# Changing a nanobody against a BrnT family toxin, residue by residue

The surface that this nanobody covered was a stretch of beta sheet bordered by loops and helices, with exposed backbone, aromatic side chains and several acidic groups. It belonged to a BrnT family toxin from a Planctomycetota bacterium.

The target sequence: MRIVWDSEKETANLERHGIDFATAAQVFADPQAVTDYDADHSRDGEDRWTTIGLAGGLLILVRVTWTDRDGDDEMRIISARPADPRDRTIYLQG

The starting nanobody: QVQLVESGGGLVQPGRSLRLSCAASGYSVSNRYNAWYRQAPGKQRELVASIRGGGDTSYADSVKGRFTISRDNGKNTVYLQMNSLKPEDTAVYYCNVNGRFYWGQGTQVTVSS

Predicted starting complex, target first:
């Protein structure tokens, strides 16, 4: 799967959370990353996922929200934020 | 290296039960999205059952009340209990671990008189 994103969403995310999507994408190379389905924000035709993993040269734990669609070989990053304590617990226990 | 080994498929009569197992090595099944998919001849692969990181489960309408997904973290294994099997359940069943990332090779389930 290829990693893609909207540049306007990346700019907004950098302003809001201090993380650009190039950095966020590093979580997908973390062999210990934890991926789960986001049932509350998924809808017909678009599944939403969260991945918790290490980024920023392995120094920052990040929660990345991404989507995929049928027929697409792409992961679309839609937001990223620093892990909160719950995210950290999930990653460390996973 | 992640390996997923499915087992428990076979040929059974309608109304009988089977339990599928997906034993994972090299990767944990805990705290992650895990699922069973199936693909019948000439059809697209469809989601049958899923279990989220927190333990919440979801089922396709066609299998609700008959199938149960579960996870044993100690054995690093995901299960699908299939009760009251019907001919339309005939398919290759695939284990999926950690969202869309890891897939088994599939196990055949055939329900026929």
């Amino acid at each position: 799967m290829r990693i893609v994103w909207d540049s306007e969403k990346e700019t907004a995310n950098l302003e809001r959370h201090g993380i650009d999507f190039a950095t966020a994408a590093q979580v997908f190379a973390d062999p210990q990353a934890v991926t789960d389905y986001d049932a509350d924000h998924s809808r017909d035709g678009e599944d939403r996922w969260t991945t918790i993993g290490l980024a920023g040269g392995l120094l920052i734990l990040v929660r990345v929200t991404w989507t995929d669609r049928d027929g697409d070989d792409e992961m679309r990053i839609i937001s990223a934020r620093p892990a909160d304590p719950r995210d950290r617990t999930i990653y460390l226990q996973g | 290296q992640v390996q997923l080994v499915e087992s428990g498929g076979g040929l059974v009569q309608p109304g009988r039960s089977l339990r599928l197992s997906c034993a994972a090595s090299g990767y944990s099944v805990s705290n992650r999205y895990n699922a069973w998919y199936r693909q019948a001849p000439g059809k697209q692969r469809e989601l049958v059952a899923s279990i989220r990181g927190g333990g919440d489960t979801s089922y396709a309408d066609s299998v609700k009340g008959r199938f149960t997904i579960s996870r044993d973290n100690g054995k690093n294994t995901v299960y699908l209990q299939m009760n009251s099997l019907k001919p339309e359940d005939t398919a290759v069943y695939y284990c999926n671990v950690n969202g869309r990332f890891y897939w088994g090779q599939g196990t055949q389930v055939t329900v026929s008189s």

Every structure here was a prediction, and every outcome was computed from the modelled interface rather than measured. A script chose the changes, and each variant was built on and compared with the best design so far, called the current lead. Residues are numbered sequentially along each chain, not by an antibody scheme.

## Variant 1: Arg52→Ile

Arg52→Ile, in the binder's second binding loop (CDR2), was predicted to be neutral. Arginine had hydrogen-bonded to the backbone of target Tyr37, whereas isoleucine rested against that residue. Elsewhere, binder Arg100 gained a salt bridge to target Asp72, while binder Tyr27 and Arg32 lost hydrogen bonds to the target backbone. Gains and losses may have cancelled, and the starting design remained the current lead.

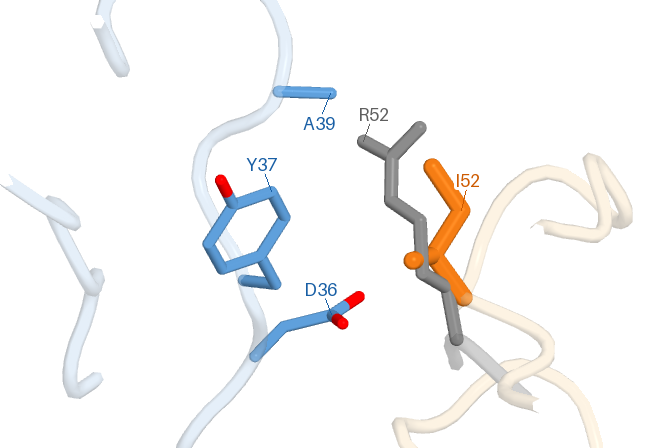
Arg52→Ile, with the old side chain in gray, the new one in orange, and target Asp36, Tyr37 and Ala39 in blue. Only one of the repeated predictions is pictured each time, with dashes for its possible hydrogen bonds; only those that persist from model to model count as bonds in the text.

## Variant 2: Arg32→His

With Arg32→His in CDR1, the design ranked far lower and was dropped. Arginine had hydrogen-bonded to the backbone of target Gln32 and lain against Val34 and Gly94. The histidine variant could not be placed reliably on the target, perhaps because a short, mostly uncharged ring lacks arginine's reach.

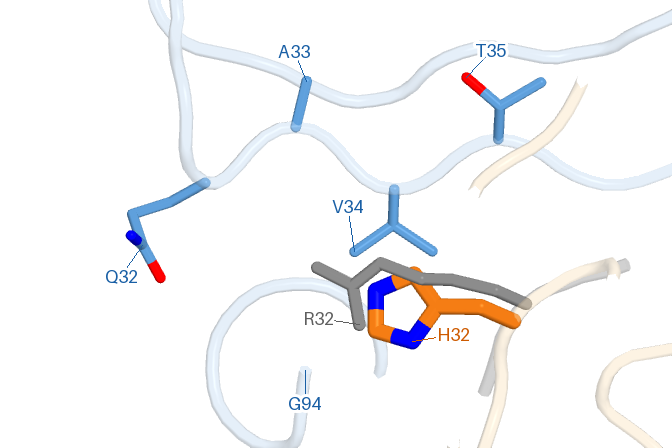
Arg32→His beside target Gln32, Ala33, Val34, Thr35 and Gly94.

## Variant 3: Gly99→Ala

The CDR3 change Gly99→Ala was predicted to be beneficial. Glycine had only grazed target Thr35 and Trp49, but alanine settled against both, suggesting that its methyl group filled a small gap. Neighbouring binder Arg100 also gained contact with target Met75 and a hydrogen bond to the backbone of Glu74. This became the current lead.

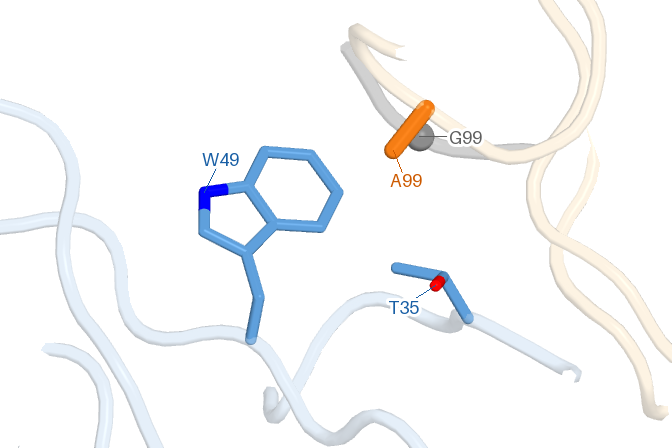
Gly99→Ala with target Thr35 and Trp49.

## Variant 4: Tyr27→His and Asn98→Asp

Pairing Tyr27→His in CDR1 with Asn98→Asp in CDR3 improved the modelled interface. Tyrosine had touched target Pro31 and Gln32 and hydrogen-bonded to the Ala33 backbone; histidine bonded to the Pro31 backbone instead. Aspartate kept asparagine's bond to the target Thr35 backbone, lost those to Ala33 and the Thr35 side chain, and added contact with Val34.

Binder Arg32 now bonded to the target Ala33 backbone, although a few other contacts disappeared. A carboxylate is a good partner for a backbone NH, which may have helped, but neither change was tested alone. Both were carried forward.

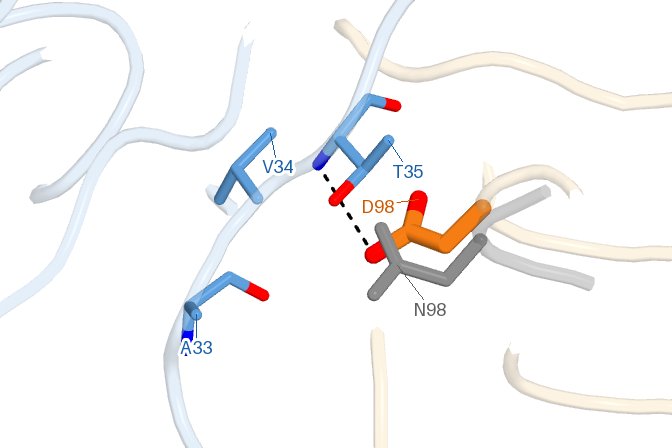
Asn98→Asp alongside target Ala33, Val34 and Thr35.

## Variant 5: Gly54→Asp

Gly54→Asp in CDR2 scored about level with the current lead and was not kept. Both residues merely brushed target Asp36, so this position was probably too peripheral for the added negative charge to matter.

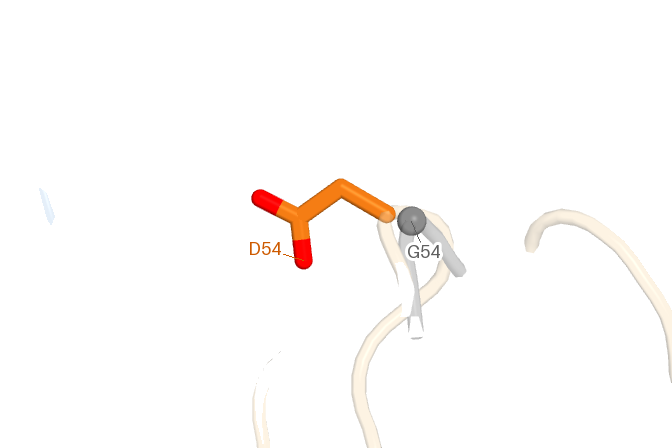
Gly54→Asp, with no target residue near enough to be drawn.

## Variant 6: Phe101→Leu

Phe101→Leu in CDR3 was predicted to diminish binding sharply. The phenylalanine had nestled among target Phe28, Thr35, Trp66 and Met75. Leucine held on to only Met75 and picked up Met1. Hydrophobicity alone was apparently insufficient for a patch that suited a broad aromatic ring, and phenylalanine stayed.

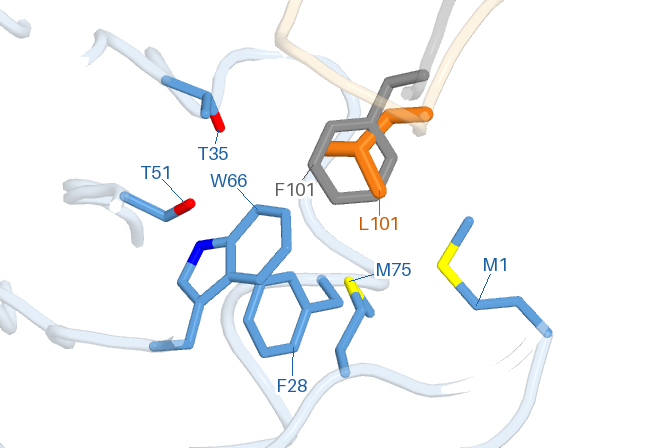
Phe101→Leu with target Met1, Phe28, Thr35, Trp66 and Met75.

## Variant 7: Gly53→Tyr and Ala99→Val

A variant combining Gly53→Tyr in CDR2 and Ala99→Val in CDR3 scored far below the current lead. Tyrosine preserved glycine's backbone hydrogen bond to target Asp36 and reached Ile90, while valine touched target Trp49 as alanine had. Binder Asn31 traded its hydrogen bond to target Gln93 for other contacts nearby. These contacts did not explain the drop, though crowding at either small position was possible. Neither change was kept.

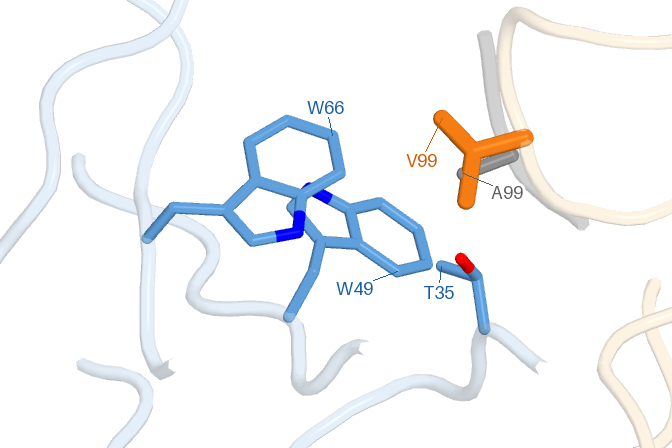
Ala99→Val near target Thr35, Trp49 and Trp66.

## Variant 8: Tyr33→Asn, Arg52→Lys and Gly53→Lys

Together, Tyr33→Asn in CDR1 and Arg52→Lys and Gly53→Lys in CDR2 were predicted to be strongly deleterious. Tyrosine had paired backbone to backbone with target Thr35 and leaned on Asp36, Tyr37 and Trp49. The arginine had also touched Tyr37, and the glycine had bonded to Asp36. No dependable binding arrangement emerged afterwards, and the variant was discarded. Loss of the aromatic ring was a plausible cause, but the lysines could have contributed.

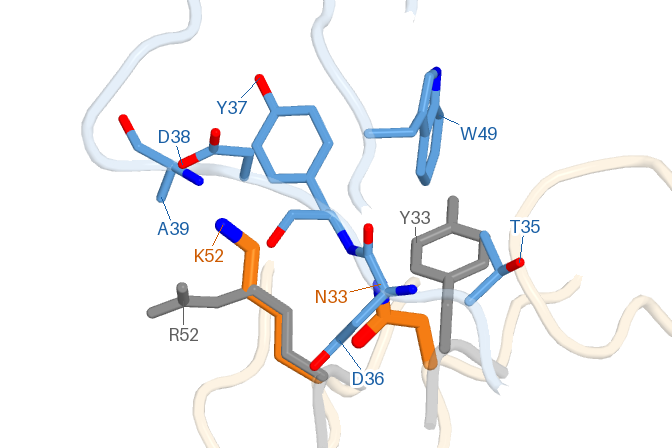
Tyr33→Asn and Arg52→Lys, with the variant overlaid on the earlier design's pose, near target Thr35, Asp36, Tyr37 and Trp49.

## Variant 9: Arg100→Tyr

Arg100→Tyr in CDR3 ranked lower than the current lead. Arginine had formed a salt bridge with target Asp68 and a hydrogen bond to the Asp72 backbone. Tyrosine still touched target Trp66, added Met1 and hydrogen-bonded to Asp68, but lost Asp72. This acidic corner seemed to prefer a positive charge, and arginine was retained.

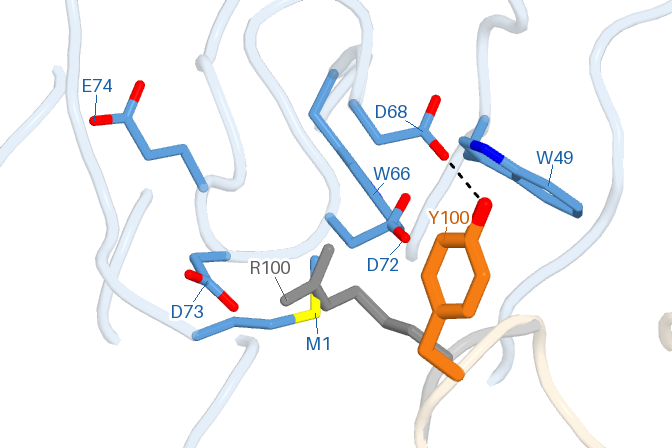
Arg100→Tyr with target Met1, Trp66, Asp68 and Asp72.

## Variant 10: Ser28→Gln

The ranking was essentially unchanged by Ser28→Gln in CDR1. Either side chain lay against Gly94, the target's last residue, and the longer one found no additional partner. Serine stayed in the current lead.

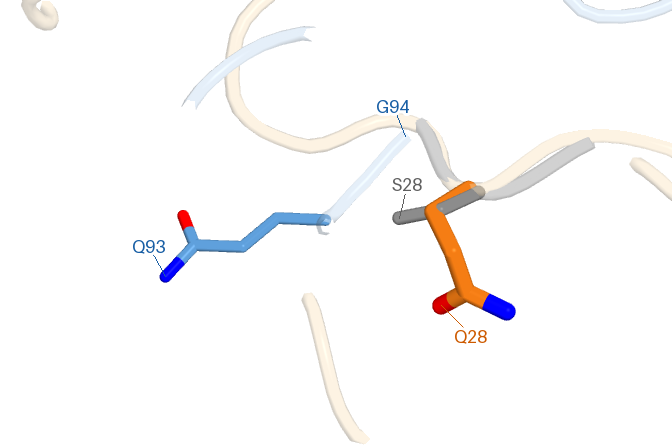
Ser28→Gln next to target Gln93 and Gly94.

## Variant 11: Arg52→His, Ala99→Ile and Arg100→Asn

With Arg52→His in CDR2 and Ala99→Ile and Arg100→Asn in CDR3, the modelled interface deteriorated severely. Histidine maintained the contact with target Tyr37, and isoleucine touched Trp66 as well as Trp49. Asparagine, however, reached only target Met1, giving up arginine's links to Trp66, Asp68 and Asp72. Binder Tyr33 also stopped resting against target Asp36 and Tyr37. The lost charge and the extra bulk at position 99 may both have mattered, and the variant was set aside.

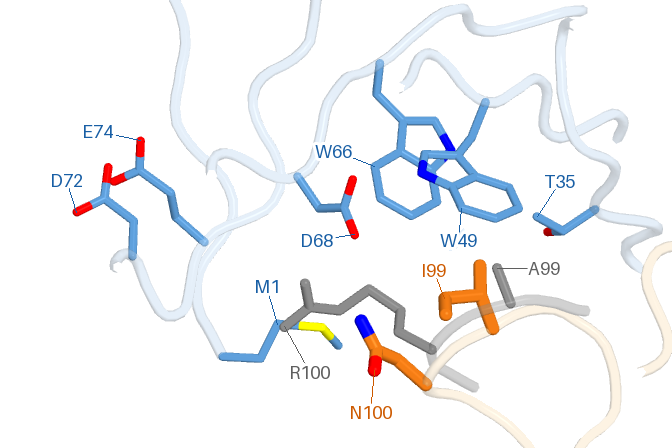
Arg100→Asn and Ala99→Ile with target Met1, Trp49, Trp66, Asp68 and Asp72.

## Variant 12: Asn31→Leu, Arg52→His and Ser58→Lys

Asn31→Leu in CDR1, joined by Arg52→His and Ser58→Lys in CDR2, was predicted to boost binding. Leucine replaced a hydrogen bond to target Gln93 with packing against Ile90 and Gln93, on a helix. Histidine lay against target Tyr37 as arginine had, and lysine hydrogen-bonded to that tyrosine from a position where serine had lacked a consistent partner. The nonpolar contact and lysine's longer reach were plausible contributors, though neither was isolated. All three changes entered the current lead.

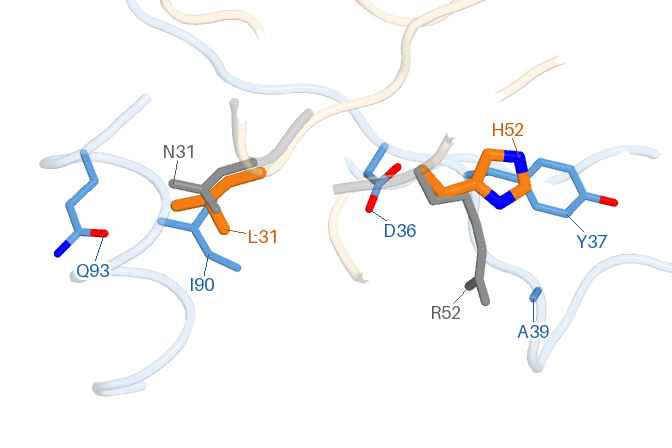
Asn31→Leu and Arg52→His with target Asp36, Tyr37, Ile90 and Gln93.

## Variant 13: Leu31→Tyr and Asp98→Arg

Leu31→Tyr in CDR1 plus Asp98→Arg in CDR3 ranked much lower. Leucine had sat against target Ile90 and Gln93, and aspartate against Val34 and Thr35, bonding to the latter's backbone. The variant's position on the target was too uncertain to assign new contacts. Arginine's side chain cannot accept hydrogen bonds as aspartate's does, although the larger tyrosine might also have fitted poorly. Both changes were dropped.

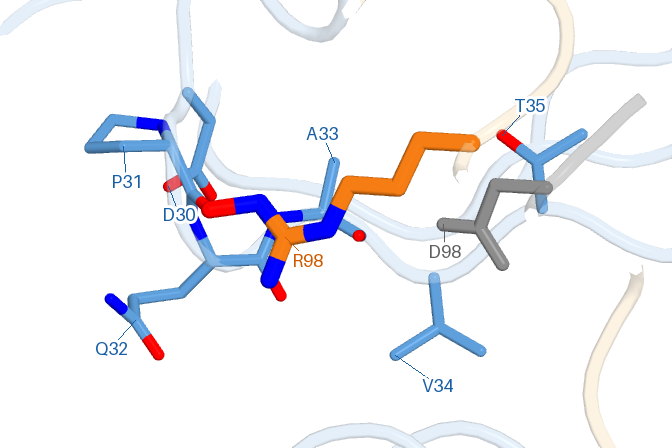
Asp98→Arg beside the target stretch from Asp30 to Thr35.

## Variant 14: Tyr33→Leu, Arg100→Leu and Phe101→Val

The combination of Tyr33→Leu in CDR1 with Arg100→Leu and Phe101→Val in CDR3 was predicted to be highly deleterious. It removed the ring lying on target Tyr37 and Trp49, the salt bridge that by then went to Asp72, and the ring among Phe28, Trp66 and Met75. The prediction yielded no trustworthy complex, and the damage could not be assigned to any one change. The current lead stood.

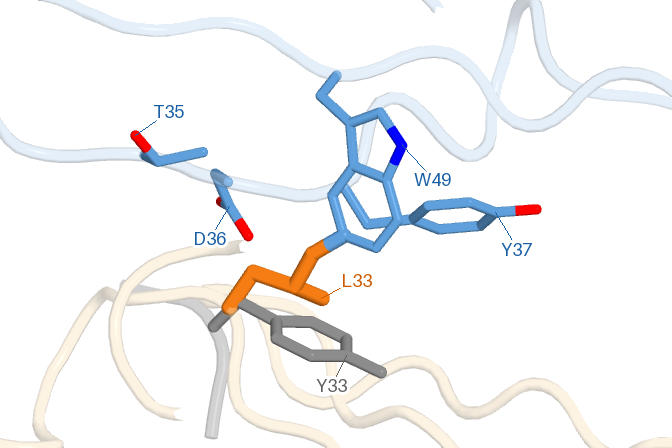
Tyr33→Leu with target Thr35, Asp36, Tyr37 and Trp49.

## Variant 15: Tyr33→Pro

On its own, Tyr33→Pro in CDR1 scored far below the current lead. Besides its ring contacts, tyrosine had used its backbone to hydrogen-bond with target Thr35 and Asp36. Proline has neither an aromatic ring nor a backbone NH, which may explain why the variant found no convincing placement. It was not kept.

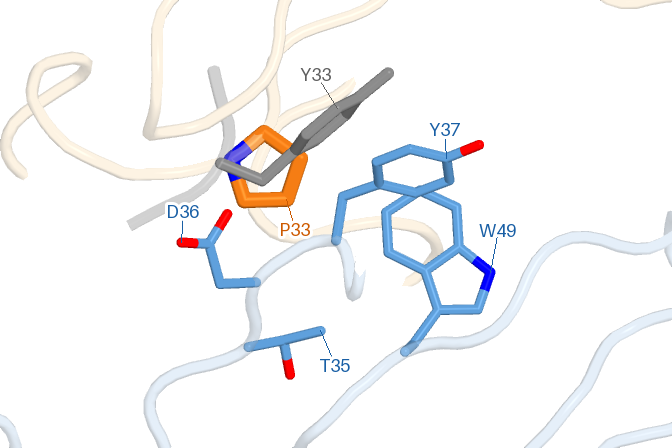
Tyr33→Pro near target Thr35, Asp36, Tyr37 and Trp49.

## Variant 16: Ser28→Gly, Tyr33→Val and Gly54→Ile

After Ser28→Gly and Tyr33→Val in CDR1 and Gly54→Ile in CDR2, the modelled interface deteriorated greatly. Position 28 lost target Gly94, and valine sustained none of tyrosine's contacts, even those made through the backbone. Position 54, formerly at the fringe of target Asp36, now skimmed Ile90 and Gln93, suggesting that the binder had shifted. Losing tyrosine was a likely factor, though not an isolated one, and the variant was rejected.

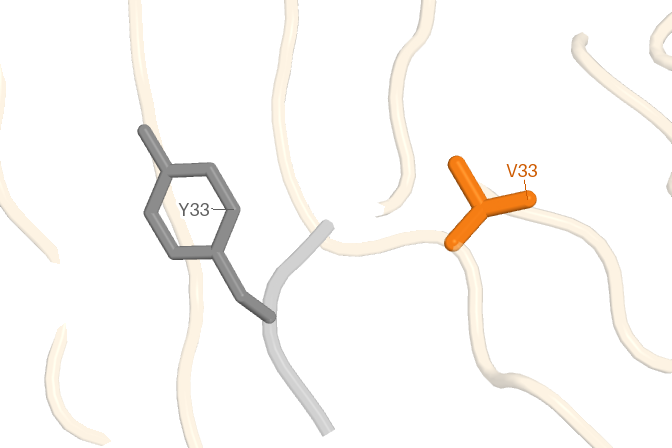
Tyr33→Val, with the old binder overlaid on the new pose and no target residue close enough to be drawn.

## The final design

Variant 12 was the best overall and ranked far higher than the start. It carried Tyr27→His, Asn31→Leu, Arg52→His, Ser58→Lys, Asn98→Asp and Gly99→Ala. Its interface was predicted with confidence and also included a salt bridge from binder framework residue Arg45 to target Asp72.

The final sequence: QVQLVESGGGLVQPGRSLRLSCAASGHSVSLRYNAWYRQAPGKQRELVASIHGGGDTKYADSVKGRFTISRDNGKNTVYLQMNSLKPEDTAVYYCNVDARFYWGQGTQVTVSS

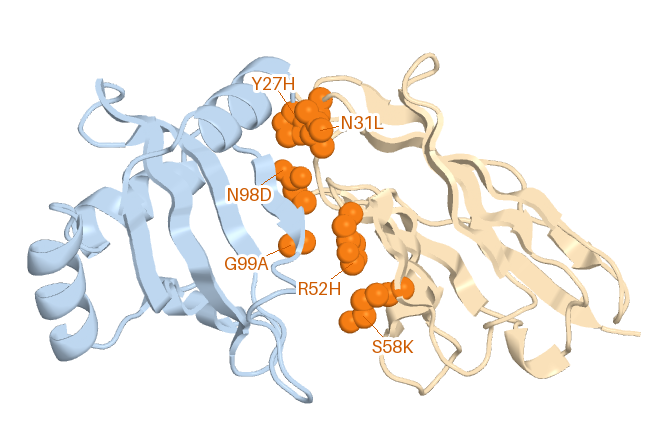
The whole final complex, with the target in pale blue, the binder in pale orange and side chains that differ from the start as orange spheres.

## What this target wants from a binder

The predictions favored a binder that hydrogen-bonded along the target backbone from Pro31 to Thr35 and covered the neighbouring aromatic residues with rings of its own. Binder Tyr33 did both, while Phe101 occupied the patch formed by target Phe28, Trp66 and Met75. Arginine was preferred over histidine at binder position 32, and over tyrosine at position 100, which faced the acidic target residues Asp68 and Asp72.

Around that core, binder position 99 favored a small alanine against target Trp49. Valine and isoleucine there appeared only in much poorer variants, always alongside other changes. Binder His27 and Asp98 were favored as a pair that bonded to the target backbone. Leu31, His52 and Lys58 were favored as a group, offering a nonpolar side chain to the target helix and both a ring and a long hydrogen-bond donor to target Tyr37.

Binder positions 28, 52 and 54 each tolerated a single change without gain. The predictions argued against shortening Arg32, shrinking Phe101 or removing the charge of Arg100, and every variant that replaced Tyr33 ranked far lower.